# Mutating a minibinder against a bacterial DNA glycosylase

Target, a putative bacterial 3-methyladenine DNA glycosylase: MKLDKTFFARNTLDVAKDLLGKTLVVKIDGKVKRGIIVETEGYMGPDDLACHGRFGKTERSKVLFSGPGTVYVYLIYGMYYMLNFVTEKKDYPSAVLIRAIEPLNEKGSIKDLRKLGSGPGRLTRWLGITKSHNGLSINGDEIFVEDNGLNDFEIVETTRVGVEYAGYFAQKPWRFYIRDNEFVSRK

Starting minibinder: DEQELADMMMDVDLPPFYVNMIAREARRKVGDDPGKIKAYIHENRKKLTPKKRDAIARYVEYLIEKERQ

Structure prediction before any mutation:
Amino acid sequence: MKLDKTFFARNTLDVAKDLLGKTLVVKIDGKVKRGIIVETEGYMGPDDLACHGRFGKTERSKVLFSGPGTVYVYLIYGMYYMLNFVTEKKDYPSAVLIRAIEPLNEKGSIKDLRKLGSGPGRLTRWLGITKSHNGLSINGDEIFVEDNGLNDFEIVETTRVGVEYAGYFAQKPWRFYIRDNEFVSRK
Amino acid sequence: DEQELADMMMDVDLPPFYVNMIAREARRKVGDDPGKIKAYIHENRKKLTPKKRDAIARYVEYLIEKERQ
């Protein structure tokens, strides 16, 4: 069942956990790629020092304010893209970062498949996600999420990666992953 | 190559603003010579592992090359 904006129009941490086990689907240039979401992070609005929204609406961050179910994509180091789904409500800058997926319908060892999906920049590179996809709706046909009933797993809650500058918020357990899953990028 | 460097930068799990601060400092102190940048970062960031220092040095070289294009 394809998820719509109402799935994302609620508490960011609940969305981050509920996205685990869902299938990310990307259709770009006639190619369809699928991956099971196995690791996410929550970014909790203007008070969260790790969130881009803490500085208000800028050219970089304006998509973050567009409302639930909006795809938010940004470039790091000039090298790789980060895929986020906006949550909660319009003008509230909160989102879930997709950190890792298990690639589906691909051949290879676990080690080879981890190179495709086990990292936020790896998965976007494999899927072909770039800045041109920033601002899309998950109600569209290019980037969306499906619920295929996979929910029989334990969730680990832990600290986010690379947010040490966020002080108190760096200690929050707002990174979630499927326990014992081989495609999680960092345990 | 650029893909390998991106993987290295992703895997060292450092805050982007901290990495960029180190890059700016190194270039300000020793200019844009790759060997001097690498030496500077290794001497002045000993709290980071050698792997992280190497990744940052290669990132600064990448920035310099991109600016020349």

The site combined a hydrophobic and aromatic patch (target I76, Y77, M79 and Y80) with basic residues (R122, R125 and R186) and a loop carrying Y165. The binder met it with helix 1, the following loop, helix 2 and tyrosines from helix 4. Mutations always refer to the binder, which has 69 residues, so any higher residue number belongs to the target.

Structures and binding changes alike came from a prediction model's assessment of each variant's interface, and nothing was measured.

## Helix 1 and its neighbours

The first step, E2F/D7W/M9Q/L14K, made the modelled interface deteriorate sharply. D7 had formed a salt bridge with R125 and M9 had rested on Y77 and M79, while E2 and L14 only grazed the target. The variant could not be placed reliably, perhaps because it gave up both a charge pair and a hydrophobic contact.

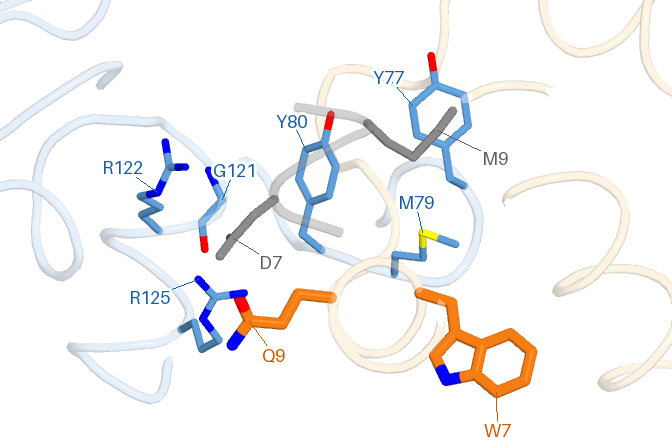
M9Q and D7W overlaid on the earlier pose near Y77, M79 and R125, with old side chains gray, new ones orange and target residues blue. Here and below, any dashes link polar atoms that lie close in one sampled model; some don't hold up in repeat predictions, and the text doesn't count them.

With M10I/F17Y, predicted affinity rose. I10 kept methionine's contacts with Y80, G121 and R122 and also reached R125, while Y17 lay against Y165 as phenylalanine had. The pose shifted: V12 gained a backbone hydrogen bond to R186, and D13 gained a salt bridge with R99 and packing on P120. Q3 lost its packing on R125, and Y62 its hydrogen bond to the G78 backbone. The credit could not be split, and both mutations entered the baseline.

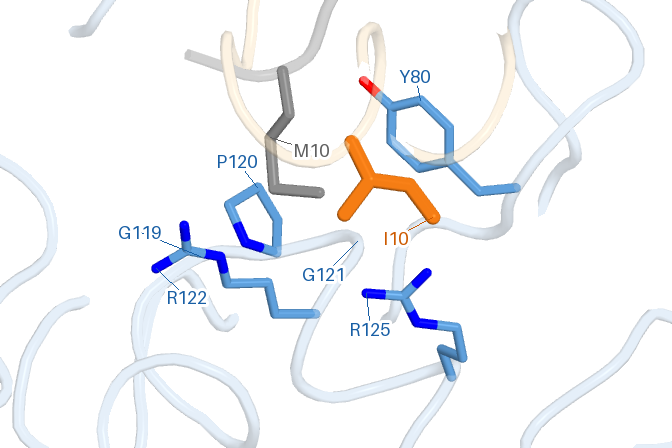
M10I beside target Y80, G121, R122 and R125.

A6G/D11N/L14M/Y59E was strongly disfavored by the calculation. A6 had touched M79, D11 had paired with R122, L14's backbone had bonded to Y77, and Y59 had covered Y77 and M79. No dependable pose remained. Glycine tends to weaken a helix, and glutamate is a poor substitute for a ring on a greasy patch, so several causes were plausible.

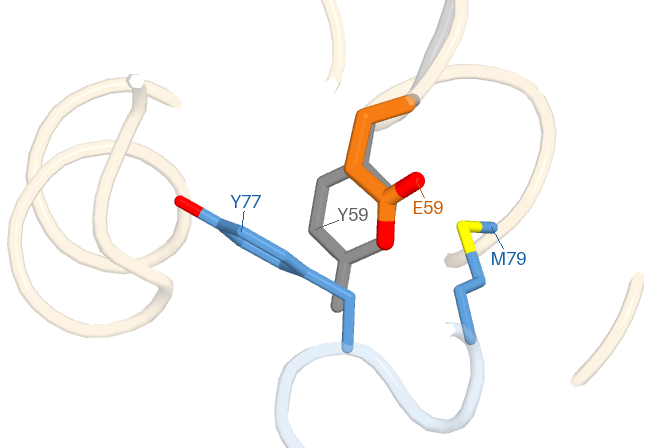
Y59E overlaid on the earlier pose, with target Y77 and M79.

## The loop and helix 2

Y18L alone had a negative predicted effect. The tyrosine in helix 2 had only brushed G162, and leucine made no stable contact. D13 gained packing on V161, but the M9–M79 and I10–R125 contacts and the V12–R186 hydrogen bond disappeared, suggesting an indirect effect on how the binder sat.

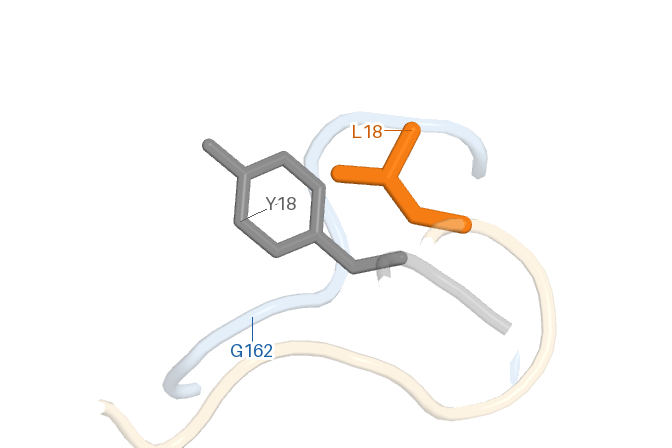
Y18L near target G162.

Predicted affinity fell steeply with D11Y/L14R/P16F/V19F, which yielded no trustworthy complex. It removed the acid facing R122, added a positive charge to the loop near a basic surface, and enlarged P16 and V19, which had fitted against I76/Y77 and Y77 respectively. Repulsion and crowding may both have contributed.

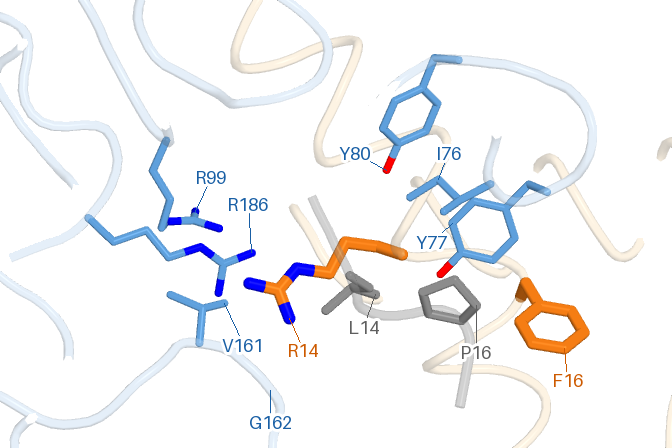
L14R and P16F overlaid on the earlier pose, with target I76, Y77, R99 and R186.

## Residues facing the arginines and M79

D11E left the modelled interface essentially unchanged. Glutamate made the same salt bridge with R122 as aspartate, so its extra length seemed to matter little here. The baseline kept D11.

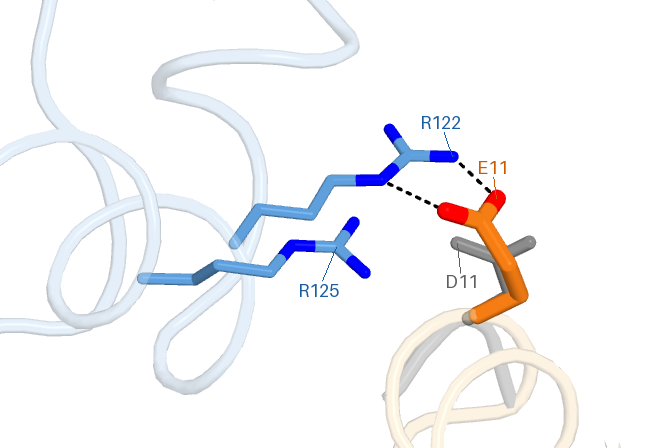
D11E with target R122 and R125.

For M9T/V12E/D13V/Y59S, the predicted effect was strongly negative, and the pose became uncertain. D13 had bridged R99 and R186, which valine cannot do, and V12's backbone had bonded to R186. Shrinking M9 and Y59 also took away nonpolar surface that had covered Y77 and M79. Either the electrostatic or the hydrophobic loss could have been responsible.

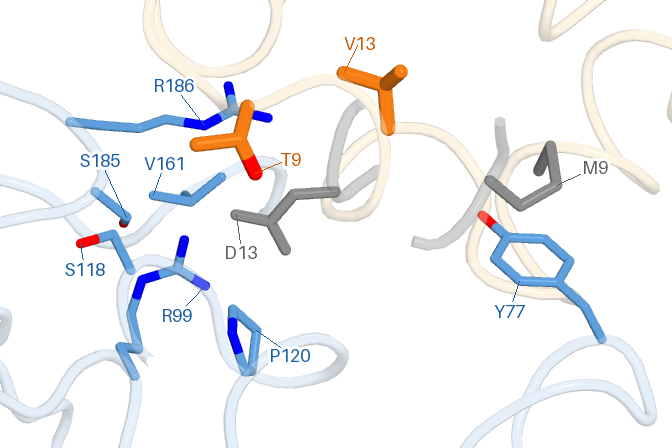
D13V and M9T overlaid on the earlier pose, with target Y77, R99 and R186.

L5F by itself caused a large fall in predicted affinity. L5 had leaned on M79 from helix 1, and with phenylalanine the model found no convincing placement. Both side chains are hydrophobic, so shape was the likelier problem: a rigid ring may not fit where leucine did.

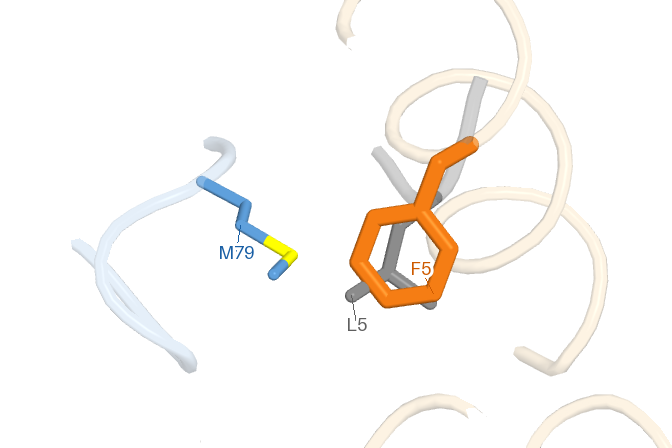
L5F overlaid on the earlier pose beside target M79.

The calculation also heavily disfavored L5M/D13M/L14T/Y18F. These positions had supplied packing on M79, salt bridges to R99 and R186, a backbone bond to Y77 and a glancing contact with G162. No reliable pose was left to inspect. Losing the charge of D13 was an obvious suspect, though it was not isolated.

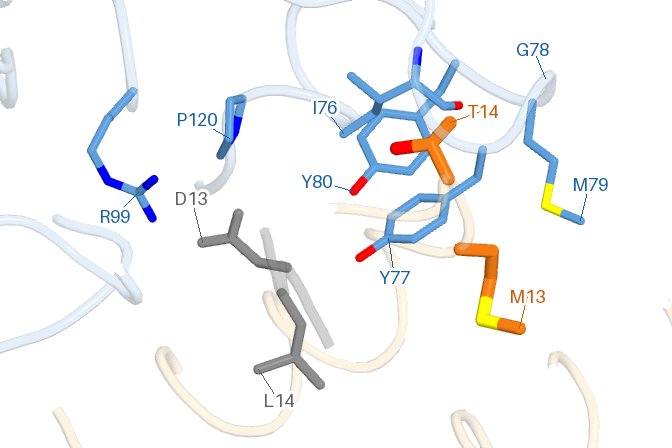
D13M and L14T overlaid on the earlier pose, with target Y77, R99 and P120.

## From helix 1 through the turn into helix 2

The modelled interface improved with A6V/D11E/P15G/Y18L. V6 offered M79 a larger nonpolar group, and E11 paired with K115 as well as R122. G15 kept proline's backbone hydrogen bond to Y77 but not its packing on G162, and L18 just grazed E164. Since D11E alone had been neutral and Y18L alone unfavorable, the gain presumably came from A6V, P15G or the combination. All four were carried forward.

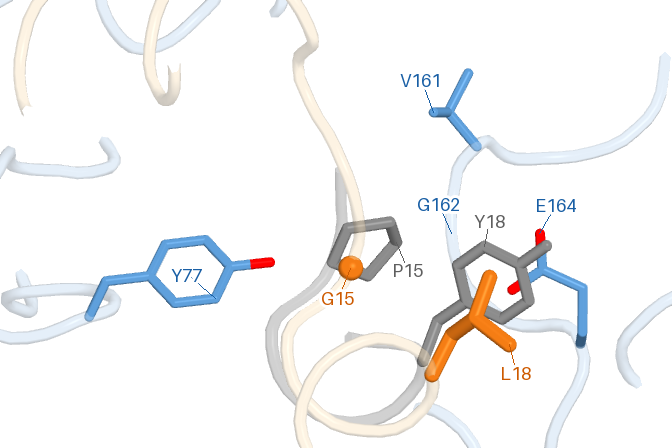
P15G and Y18L with target Y77, G162 and E164.

Q3E raised predicted affinity further and joined the baseline. Q3, early in helix 1, had been only marginally in touch with R125, and E3 had no persistent partner. Direct contacts did not explain the gain, although extra negative charge may suit this basic surface.

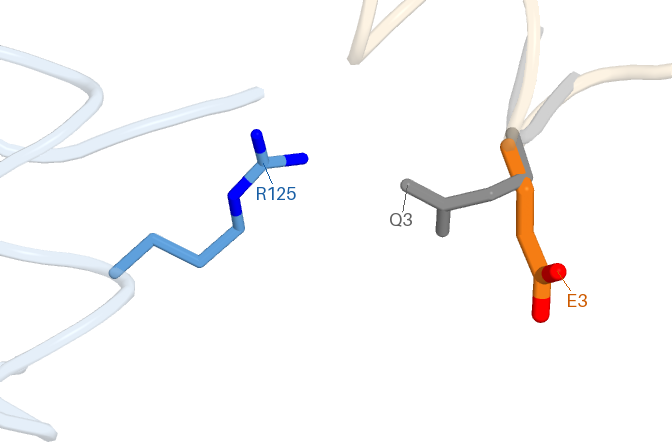
Q3E near target R125.

## Packing around Y77 and Y80

With I10Y/V19Y, the modelled interface deteriorated badly and lost its defined pose. I10 had nestled among Y80, G121, R122 and R125, and V19 had sat on Y77. Tyrosine may have been too bulky at either position.

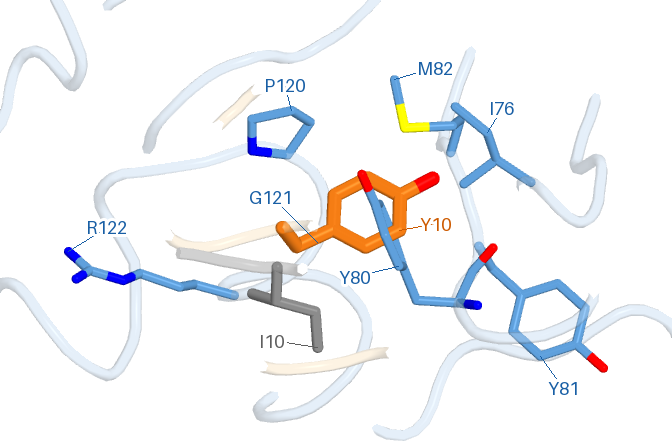
I10Y overlaid on the earlier pose, with target Y80, G121 and R122.

G15L/P16V had a strongly negative predicted effect, leaving no credible docking. G15 had bonded to Y77 through its backbone, and P16 had packed on I76 and Y77. Glycine and proline have unusual backbone preferences, so replacing them may have distorted the turn into helix 2.

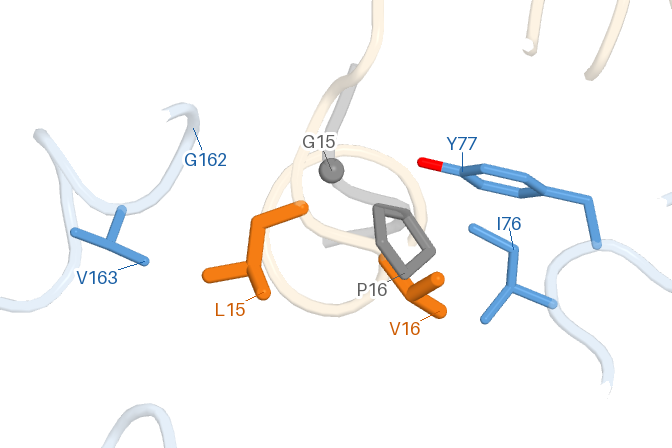
G15L and P16V with target I76, Y77 and G162.

Predicted affinity dropped sharply for Y17L/V19K, whose binding mode was unresolved. The pair removed the ring lying against Y165 and put a long, charged side chain where valine had met Y77. Either could have loosened helix 2 from the target.

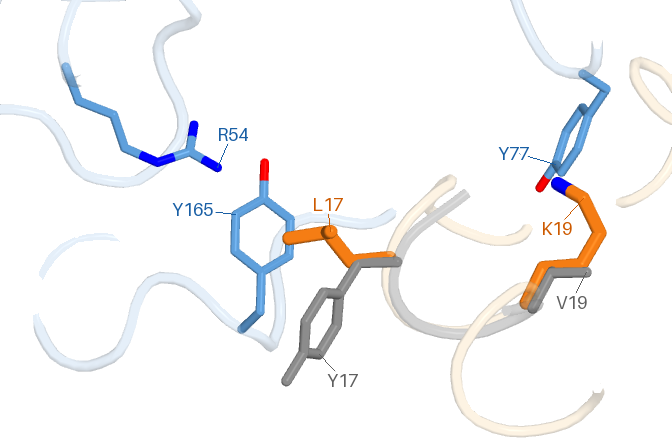
V19K and Y17L overlaid on the earlier pose, with target Y77 and Y165.

V6I/E11D/P16Q/Y62F was strongly disfavored, although it still gave a pose. I6 and F62 stayed on M79, and Q16 kept the packing on I76 and Y77 while adding hydrogen bonding to Y77. D11 held R122 but not K115, and D13 came off P120. These modest differences hardly explained so large a drop, though losing proline's rigidity may have mattered.

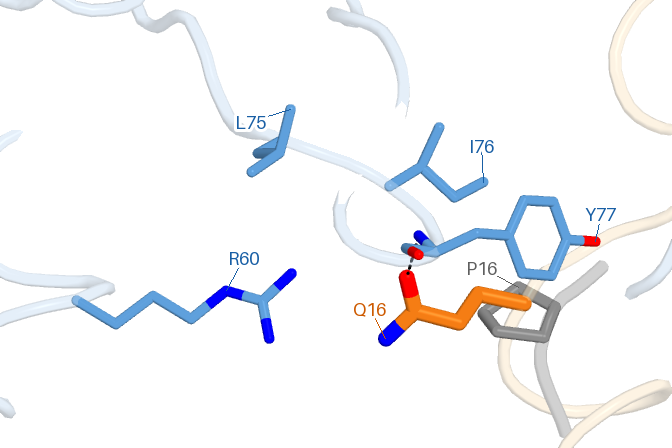
P16Q with target I76 and Y77.

I10V lowered predicted affinity. Valine still touched Y80, G121 and R122 but no longer reached R125, and the neighbouring E11 lost its salt bridge with R122. Isoleucine's extra carbon apparently helped to seat this part of helix 1.

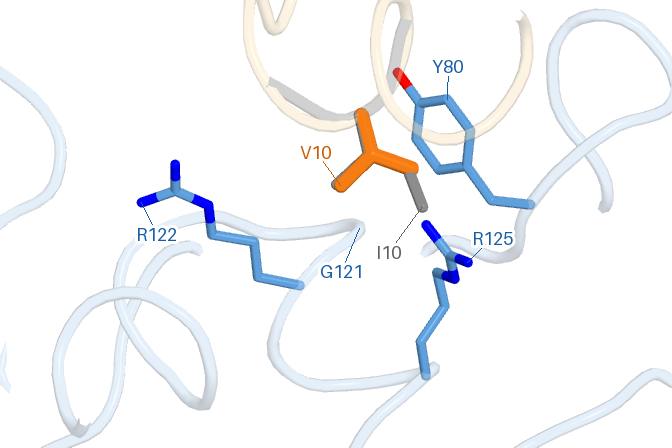
I10V among target Y80, G121, R122 and R125.

## Helix 4 near R186

The predicted effect of K52E was positive, and it was kept. K52 had placed a positive charge close to R186. E52 formed no lasting contact, so the benefit probably came from relieving repulsion rather than making a salt bridge.

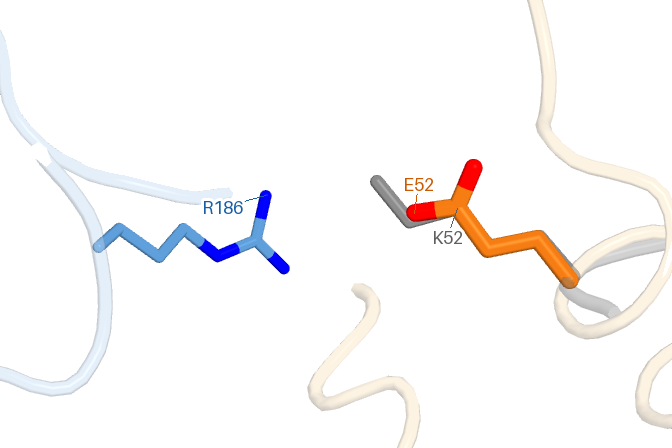
K52E near target R186.

## What the target wants

The best design carried Q3E/A6V/M10I/D11E/P15G/F17Y/Y18L/K52E. Its interface was confidently modelled and far better in the prediction than the starting one.

Final sequence: DEEELVDMMIEVDLGPYLVNMIAREARRKVGDDPGKIKAYIHENRKKLTPKERDAIARYVEYLIEKERQ

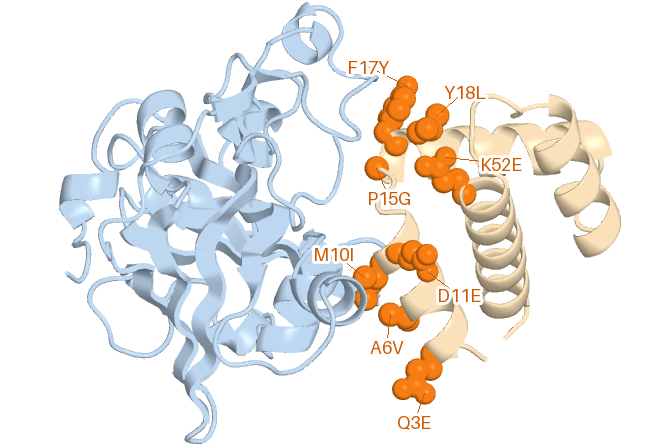
The final complex, with the target pale blue, the binder pale orange and the side chains that differ from the start as orange spheres.

The predictions favored closely fitted nonpolar cover over the target's I76, Y77 and M79, supplied by binder L5, V6, M9, P16, V19, Y59 and Y62. Against Y80 and the R122 helix, position 10 did better with isoleucine than with valine. Position 17 offered an aromatic ring to Y165, and the backbone of L14 and G15 bonded to Y77.

They also favored acids toward the basic surface: D7 for R125, and D13 for R99 and R186, with V12's backbone also holding R186. Glutamates at 3 and 52 helped without a fixed partner. Position 11 stayed acidic, although its salt bridges were not steady in the final model.

The changes to avoid, on single-mutation predictions, were phenylalanine at 5, valine at 10 and lysine at 52 near R186, while leucine at 18 was acceptable only alongside other changes. Removing the charge at 7 or 13, replacing P16, or putting large side chains at 10 or 19 also went with heavy predicted losses, but always in combinations, so those warnings are less certain.